# Fitting a nanobody to the helical face of a DUF6966 protein

How does a binder settle onto a surface that is oily in the middle and carries both kinds of charge at its edges? That was the problem posed by this largely helical site on a DUF6966 domain-containing protein from Betaproteobacteria. Every structure and binding outcome here was predicted by computer, and none was measured.

The target: MMKTQETQATLTRMAELLRIGEINDWAIALESLGKEMAVDPNRASAKILAMYGGMGSLNDLILYRAGQPLTKENAELDALRAKLHALCHG

The starting nanobody: QVQLVETGGGLVQAGGSLRLSCAASGSTVVILQMGWFRQAPGKEREFVATINLLNRRTYYADSVKGRFTISRDNGKNMVYLQMHSLKPEDTAIYYCAASDGWDTIDPEDFDYWGQGTQVTVSS

The two are predicted to dock like this:
């Protein structure tokens, strides 16, 4: 299943970026959802899509180091968020 | 499997305070929401308070707003319900619950439940 493997890779890279920005609770959640994608992809996709809604959502995350925004990492995270959303929809 | 263990229930006079604790363990499933529901004799389980473990957003039933506070430990799956200004109407079995849902208050979204702890508020 190419979409599942691509979704897992996207989650893995997003988690790496989140750890660089020290947002470790989110990184752990995305890593765990990557593992769940292998077992129940439809349920995992539904959980991921729910995380895009509301304040404090996946879309609100901004990566910093020493109080400075990580410009390149944030640009990559933005692209991966859009890719992940499309993969989970479909 | 997720196991939930509640502590802190008991008997308290009206106007008093009590703190409930819930520890979640043994999970390979991502838990995103935890909270408290209660059931008085002859009534259905009702929502009391829940918290989203990632964004820390909290939700309260109208009947407990301003009197109860839900909180969590950082880095642990531990949730607390601090109860103040307790009323006889708060008498119930209080259940800790956990969900992989996002920002939910609906008991049908909670797949994991503790055994409950009795809270009795005397007048």
């Amino acid at each position: 299943m190419m979409k599942t493997q691509e979704t897992q890779a996207t989650l893995t890279r997003m988690a790496e970026l989140l750890r660089i920005g020290e947002i470790n609770d989110w990184a752990i959640a995305l890593e765990s959802l990557g593992k769940e994608m292998a077992v129940d992809p439809n349920r995992a996709s539904a959980k991921i899509l729910a995380m895009y809604g509301g304040m404090g959502s996946l879309n609100d995350l901004i990566l910093y180091r020493a109080g400075q925004p990580l410009t390149k990492e944030n640009a990559e995270l933005d692209a991966l968020r859009a890719k992940l959303h499309a993969l989970c929809h479909g | 499997q997720v196991q939930l263990v509640e502590t802190g229930g008991g008997l308290v006079q009206a106007g008093g305070s009590l703190r409930l604790s819930c520890a979640a363990s043994g999970s390979t499933v991502v838990i995103l929401q935890m909270g408290w529901f209660r059931q008085a004799p002859g009534k259905e389980r009702e929502f009391v308070a829940t918290i989203n473990l990632l964004n820390r957003r909290t939700y309260y039933a109208d009947s407990v707003k301003g009197r109860f506070t839900i909180s969590r430990d950082n880095g642990k799956n531990m949730v607390y319900l601090q109860m103040h200004s307790l009323k006889p109407e708060d008498t119930a079995i209080y259940y800790c619950a956990a969900s992989d849902g996002w920002d939910t208050i609906d008991p049908e979204d909670f797949d994991y439940w503790g055994q409950g702890t009795q809270v009795t508020v005397s007048s």

Numbering runs sequentially along each chain, with no antibody scheme. At the outset, the binder's Val30, in CDR1, rested on target Ser32. In CDR2, Leu54 lay against target Asp25, Trp26 and Ala29, and Asn55 against target Gly56. In CDR3, Trp102 covered target Trp26, Ala50 and Met51. Binder Asp100 formed salt bridges with target Arg43 and Lys47, uncomfortably near target Glu36, while binder Asp111 also paired with Arg43.

At each step a script introduced mutations into the best binder so far, which we will call the template.

## Leu54Glu

Once Leu54Glu was in the sequence, predicted affinity was lower. The leucine had lain across target Asp25, Trp26 and Ala29, and the variant could not be placed reliably. A carboxylate probably suited neither the nonpolar surface nor the neighboring acid.

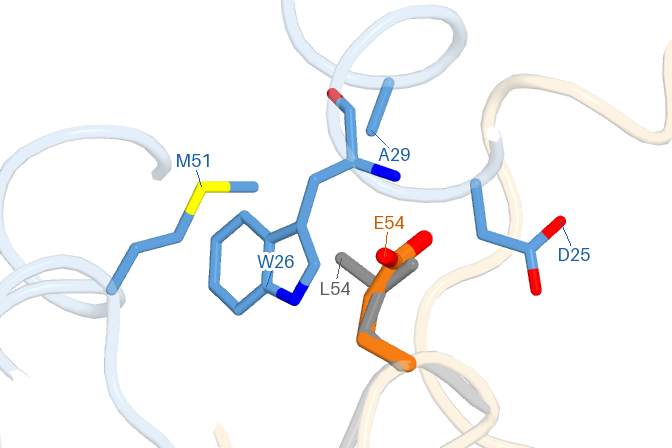
Leu54Glu, overlaid on the template's pose near target Asp25, Trp26, Ala29 and Met51, with the old side chain gray, the new one orange and target residues blue. In every panel, a dashed line is a polar contact in that particular model; the description keeps to bonds found in a majority of the models.

## Arg56Asp

Next to the template, the Arg56Asp variant was predicted to bind worse. This CDR2 arginine had only grazed target Asp25, yet the variant had no dependable binding mode. Charges act over a distance, so the reversal may have turned attraction into repulsion.

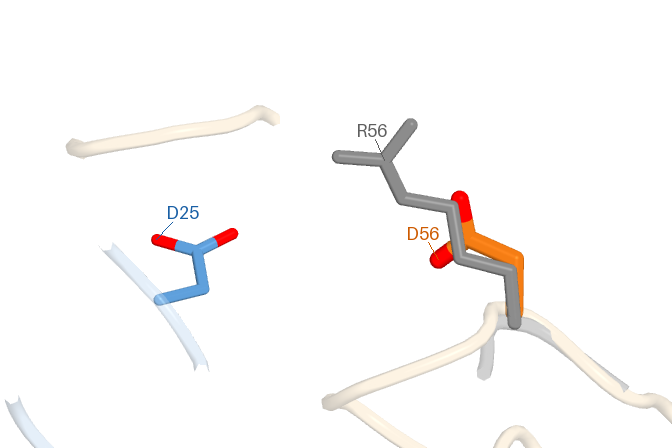
Arg56Asp, overlaid on the template's pose beside target Asp25.

## Arg56Asn/Trp102Leu

The binder with Arg56Asn/Trp102Leu was expected to bind less avidly than the template. Its placement was uncertain. It had given up both the positive charge near target Asp25 and the broad ring over target Trp26, Ala50 and Met51, and either loss could have been responsible. The starting sequence remained the template.

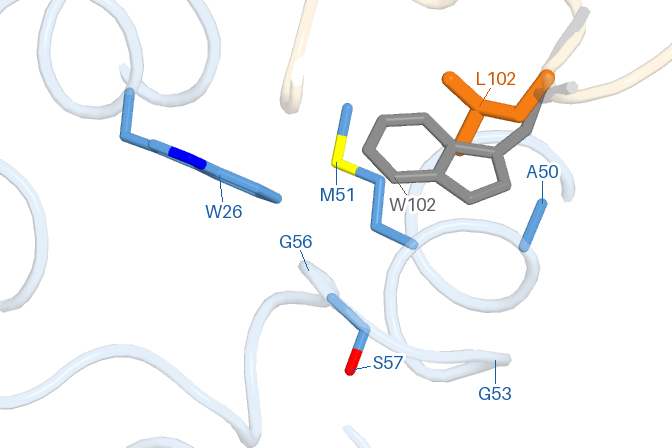
Trp102Leu, overlaid on the template's pose near target Trp26, Ala50 and Met51.

## Leu32Phe

The computed verdict on Leu32Phe was that it strongly stabilized binding. The CDR1 leucine had made no lasting contact, whereas phenylalanine reached target Lys47 and Met51. The backbone of binder Val30 also gained a hydrogen bond to target Glu36.

Why would a ring help? Methionine and the hydrocarbon stem of lysine both make good partners for an aromatic face, and phenylalanine plausibly filled space that leucine had left open. This variant became the template.

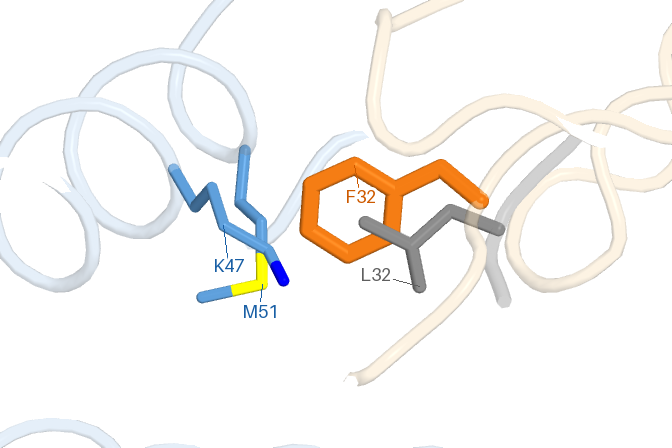
Leu32Phe beside target Lys47 and Met51.

## Val30Ile/Trp102Phe

With Val30Ile/Trp102Phe, predicted binding went down sharply. Val30 had nestled against target Ser32 and Leu33, its backbone hydrogen-bonded to target Glu36 and Lys47. No convincing complex emerged for the variant. Isoleucine may have crowded that spot, or phenylalanine may have covered too little of the tryptophan's patch.

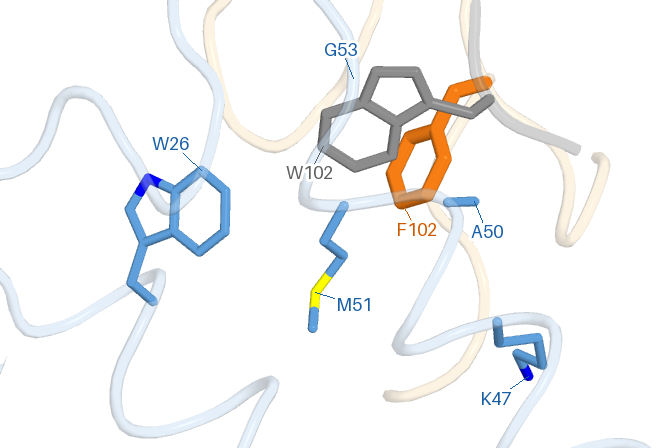
Trp102Phe, overlaid on the template's pose near target Trp26, Ala50 and Met51.

## Thr28Ser/Asp109Glu

Once Thr28Ser/Asp109Glu was in place, modelled affinity was essentially unchanged. Serine brushed target Glu36 just as threonine had, and neither acid at binder position 109 engaged the target. Elsewhere, the Leu54 backbone gained a hydrogen bond to target Trp26, and binder Arg57 leaned on target Met55, to no net benefit. The mutations were not kept.

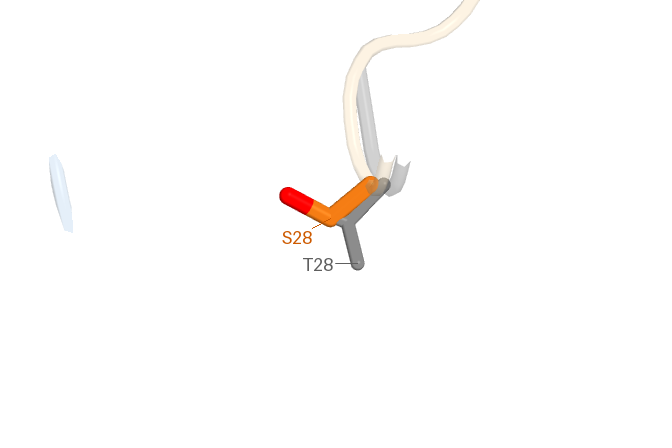
Thr28Ser, with no target residue near enough to draw.

## Asp103Glu/Pro107Leu

Compared with the template, the Asp103Glu/Pro107Leu variant was predicted to bind better. Neither CDR3 position held a steady contact before or after, so contacts did not explain the gain. Replacing proline frees the backbone and might have let the loop settle differently, but the two effects were never separated. Both mutations entered the template.

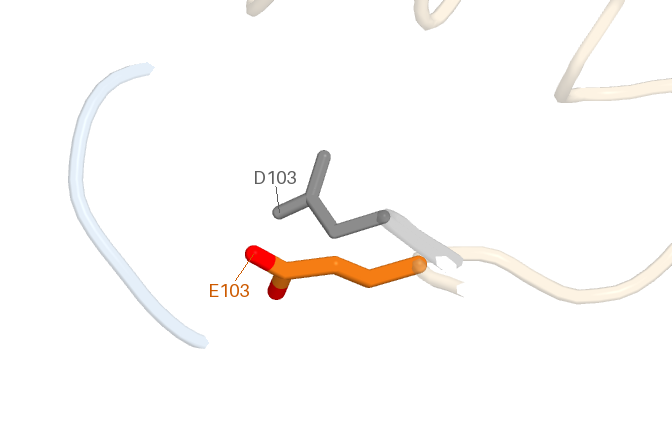
Asp103Glu, with no target residue within drawing range.

## Val29Ile/Val30Glu

The binder carrying Val29Ile/Val30Glu was expected to bind far less avidly. Val29 had lightly touched target Glu36 and Lys47, while Val30 had fitted against target Ser32, Leu33 and Glu36. The variant found no trustworthy position. An acid beside Glu36 was a natural suspect, although added bulk at binder position 29 could also have contributed.

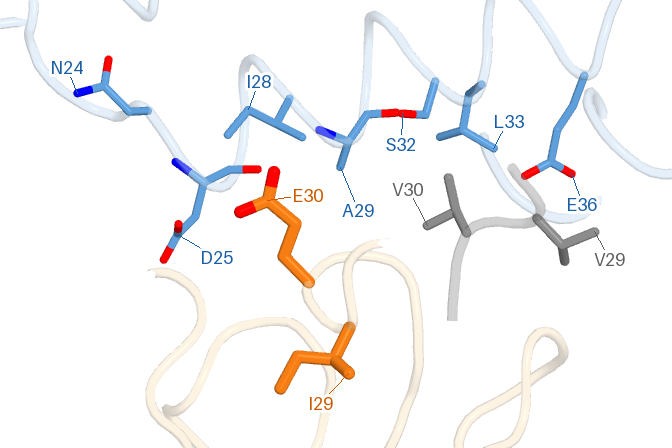
Val29Ile/Val30Glu, overlaid on the template's pose near target Ser32, Leu33 and Glu36.

## Val30Ile/Asp100Ser

For Val30Ile/Asp100Ser, the prediction was a large destabilization of binding. Serine removed the charge that had paired with target Arg43 and Lys47, and isoleucine enlarged a closely seated side chain. With the complex poorly defined, the blame could not be divided.

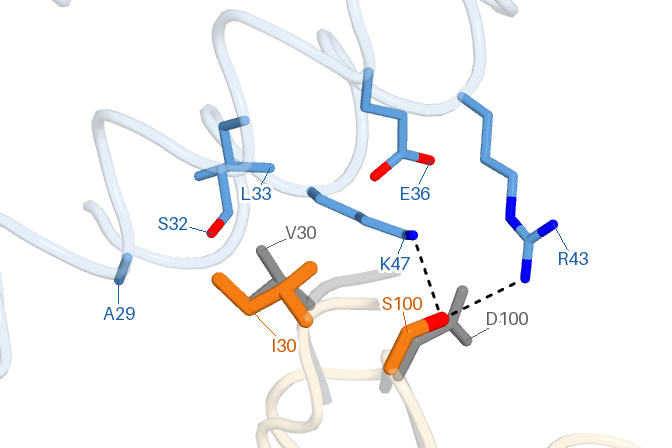
Val30Ile/Asp100Ser near target Ser32, Leu33, Glu36, Arg43 and Lys47.

## Asn55Ile

With Asn55Ile, predicted binding stayed about where it was. Isoleucine rested on target Gly56 as asparagine had, which suggested that this contact did not need a polar amide. The template kept its asparagine.

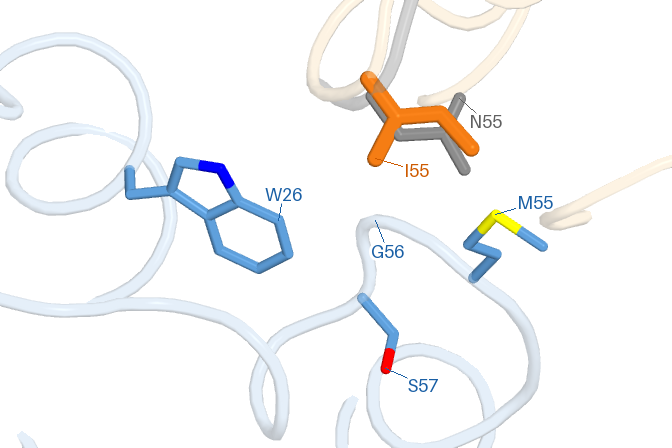
Asn55Ile near target Trp26, Met55, Gly56 and Ser57.

## Phe32Tyr/Asp100Arg

Once Phe32Tyr/Asp100Arg was introduced, computed affinity was much lower. The variant could not be docked with any certainty. Arginine put a positive charge where an acid had bridged target Arg43 and Lys47, making repulsion likely. Tyrosine also added a hydroxyl to the ring lying against target Lys47 and Met51, a change never tested alone.

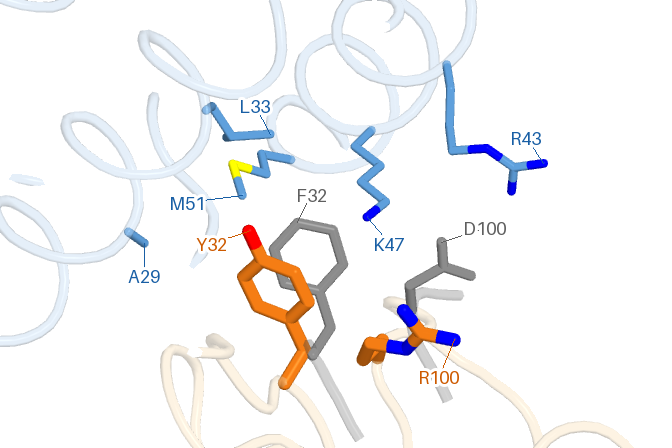
Phe32Tyr/Asp100Arg near target Arg43, Lys47 and Met51.

## Arg57Leu/Trp102Tyr

Beside the template, the Arg57Leu/Trp102Tyr variant was predicted to bind worse. Leucine still touched target Met55 but lost the arginine's hydrogen bond to that residue's backbone. Tyrosine kept target Ala50 and Met51 but no longer reached target Trp26. Either loss could have accounted for the decline.

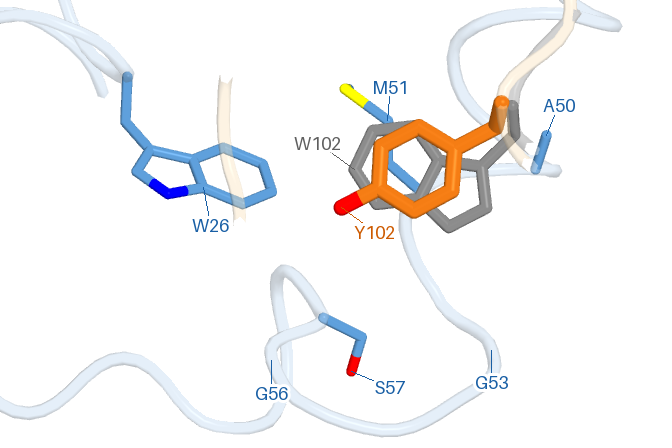
Trp102Tyr near target Trp26, Ala50 and Met51.

## Val30Arg/Asn55Asp

The binder with Val30Arg/Asn55Asp was expected to hold the target far less avidly. No reliable arrangement was found. Although arginine might seem a good partner for target Glu36, it was probably too long for the valine's niche and too near target Lys47. Aspartate, meanwhile, brought a charge to the contact with target Gly56.

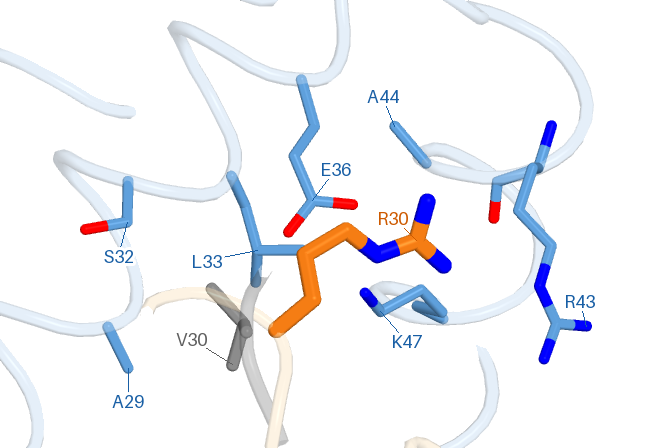
Val30Arg, overlaid on the template's pose near target Ser32, Leu33, Glu36 and Lys47.

## Asn55Tyr

The modelled effect of Asn55Tyr was to destabilize binding severely. Tyrosine still met target Gly56, and binder Val29 even gained contact with target Glu36, so the contacts offered no clear explanation. Given that isoleucine had been tolerated, the large ring may have been awkward against this target loop.

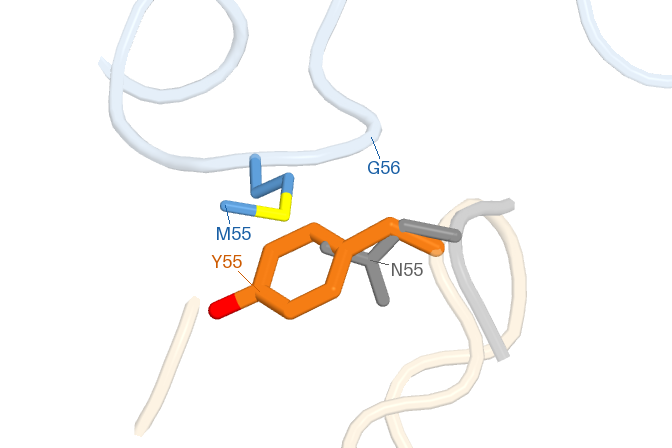
Asn55Tyr beside target Met55 and Gly56.

## Asp100Trp

With Asp100Trp, predicted binding fell a long way. Tryptophan lay against target Ala46 and Lys47, but the salt bridges to target Arg43 and Lys47 were gone. This single mutation gave the clearest sign that nonpolar contact could not replace the acid here. The template was unchanged.

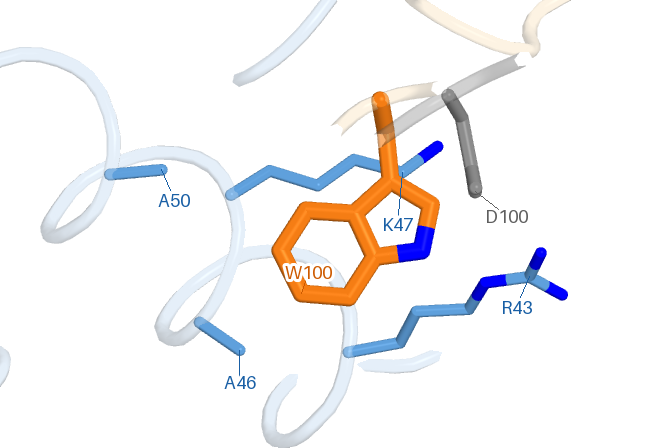
Asp100Trp near target Arg43, Ala46, Lys47 and Ala50.

## Asn55Leu/Asp100Glu

Once Asn55Leu/Asp100Glu was in the sequence, predicted affinity was higher. Leucine kept the contact with target Gly56, and glutamate kept the salt bridges to target Arg43 and Lys47, despite coming close to the like charge of target Glu36. Binder Val29 also settled against Glu36.

The longer acid may have reached its partners more comfortably, or leucine may have fitted the loop better. Neither was tried alone, and both went into the template.

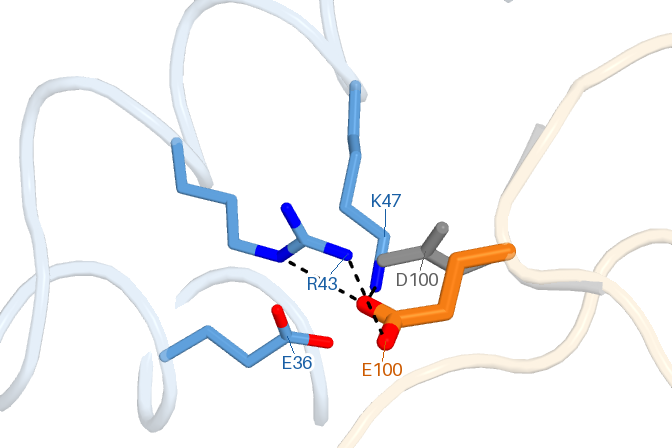
Asp100Glu among target Glu36, Arg43 and Lys47.

## Val29Ala

Next to that template, the Val29Ala variant was predicted to bind far worse. Valine had rested against target Glu36, and trimming it left the binder without a well-defined position. The branched side chain may have both supplied contact and braced CDR1. Valine stayed.

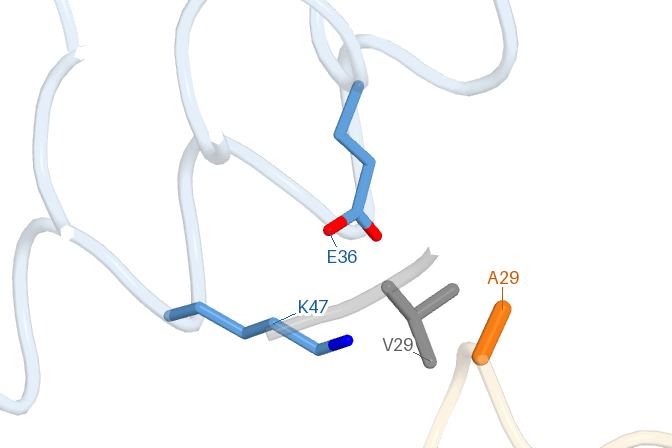
Val29Ala near target Glu36 and Lys47.

## Phe32Val/Leu55Ile

The binder with Phe32Val/Leu55Ile was expected to bind less avidly than the template. It sat on the target differently. Valine lost the ring's contacts with target Lys47 and Met51 and only skimmed target Ala50, while isoleucine met target Trp26 instead of Gly56. Losing the ring was the likelier cause, given its earlier benefit, but this pair could not prove it. Neither mutation was kept.

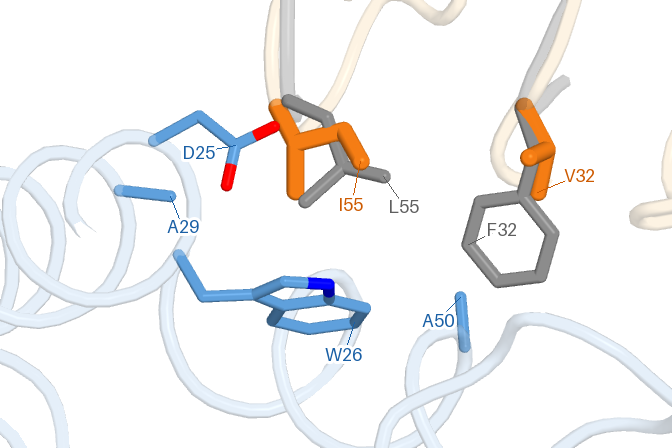
Phe32Val/Leu55Ile near target Asp25, Trp26, Ala29 and Ala50, with the old binder overlaid on the new pose.

## The resulting design

The best design carried Leu32Phe/Asn55Leu/Asp100Glu/Asp103Glu/Pro107Leu. It was predicted to bind far better than the starting nanobody, with moderate confidence in the modelled interface.

Its sequence: QVQLVETGGGLVQAGGSLRLSCAASGSTVVIFQMGWFRQAPGKEREFVATINLLLRRTYYADSVKGRFTISRDNGKNMVYLQMHSLKPEDTAIYYCAASEGWETIDLEDFDYWGQGTQVTVSS

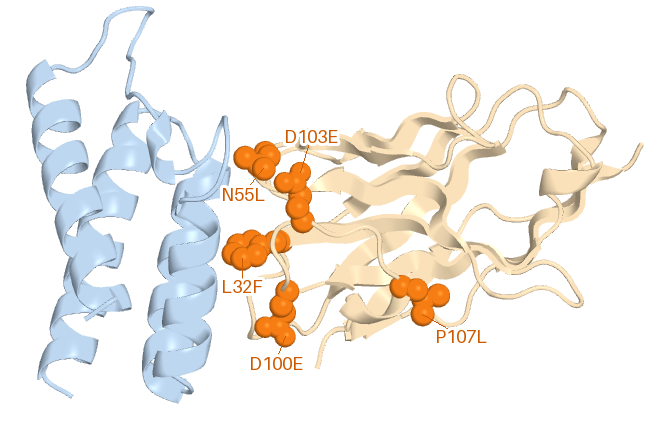
The final complex, with the target pale blue, the binder pale orange and side chains that differ from the start as orange spheres.

## What this target wants

The predictions favored aromatic cover for the site's nonpolar center: binder Phe32 against target Lys47 and Met51, and binder Trp102 across target Trp26, Ala50 and Met51. They also favored compact aliphatic residues alongside, with binder Val29 and Val30 at the helix bearing target Ser32, Leu33 and Glu36, and binder Leu54 over target Trp26 and Ala29. The case for Val30 and Trp102 was less direct, since they were only ever changed alongside other residues.

At the edges, the models favored complementary charge. Binder position 100 called for an acid facing target Arg43 and Lys47. Target Asp25 ended up paired with binder Arg56 and framework Arg72, and hydrogen-bonded to the backbone of framework Gly75. Along the target's loop, binder Arg57 bonded to the Met55 backbone, and a medium-sized, uncharged residue at binder position 55 suited Gly56. Binder Glu103 and Leu107 were favored as a pair, without steady contact.

The predictions argued against acids at binder positions 54 and 56, tyrosine at 55, alanine at 29 and giving up the acid at 100. More tentatively, they discouraged anything larger than valine at 30 and smaller side chains at 32 or 102.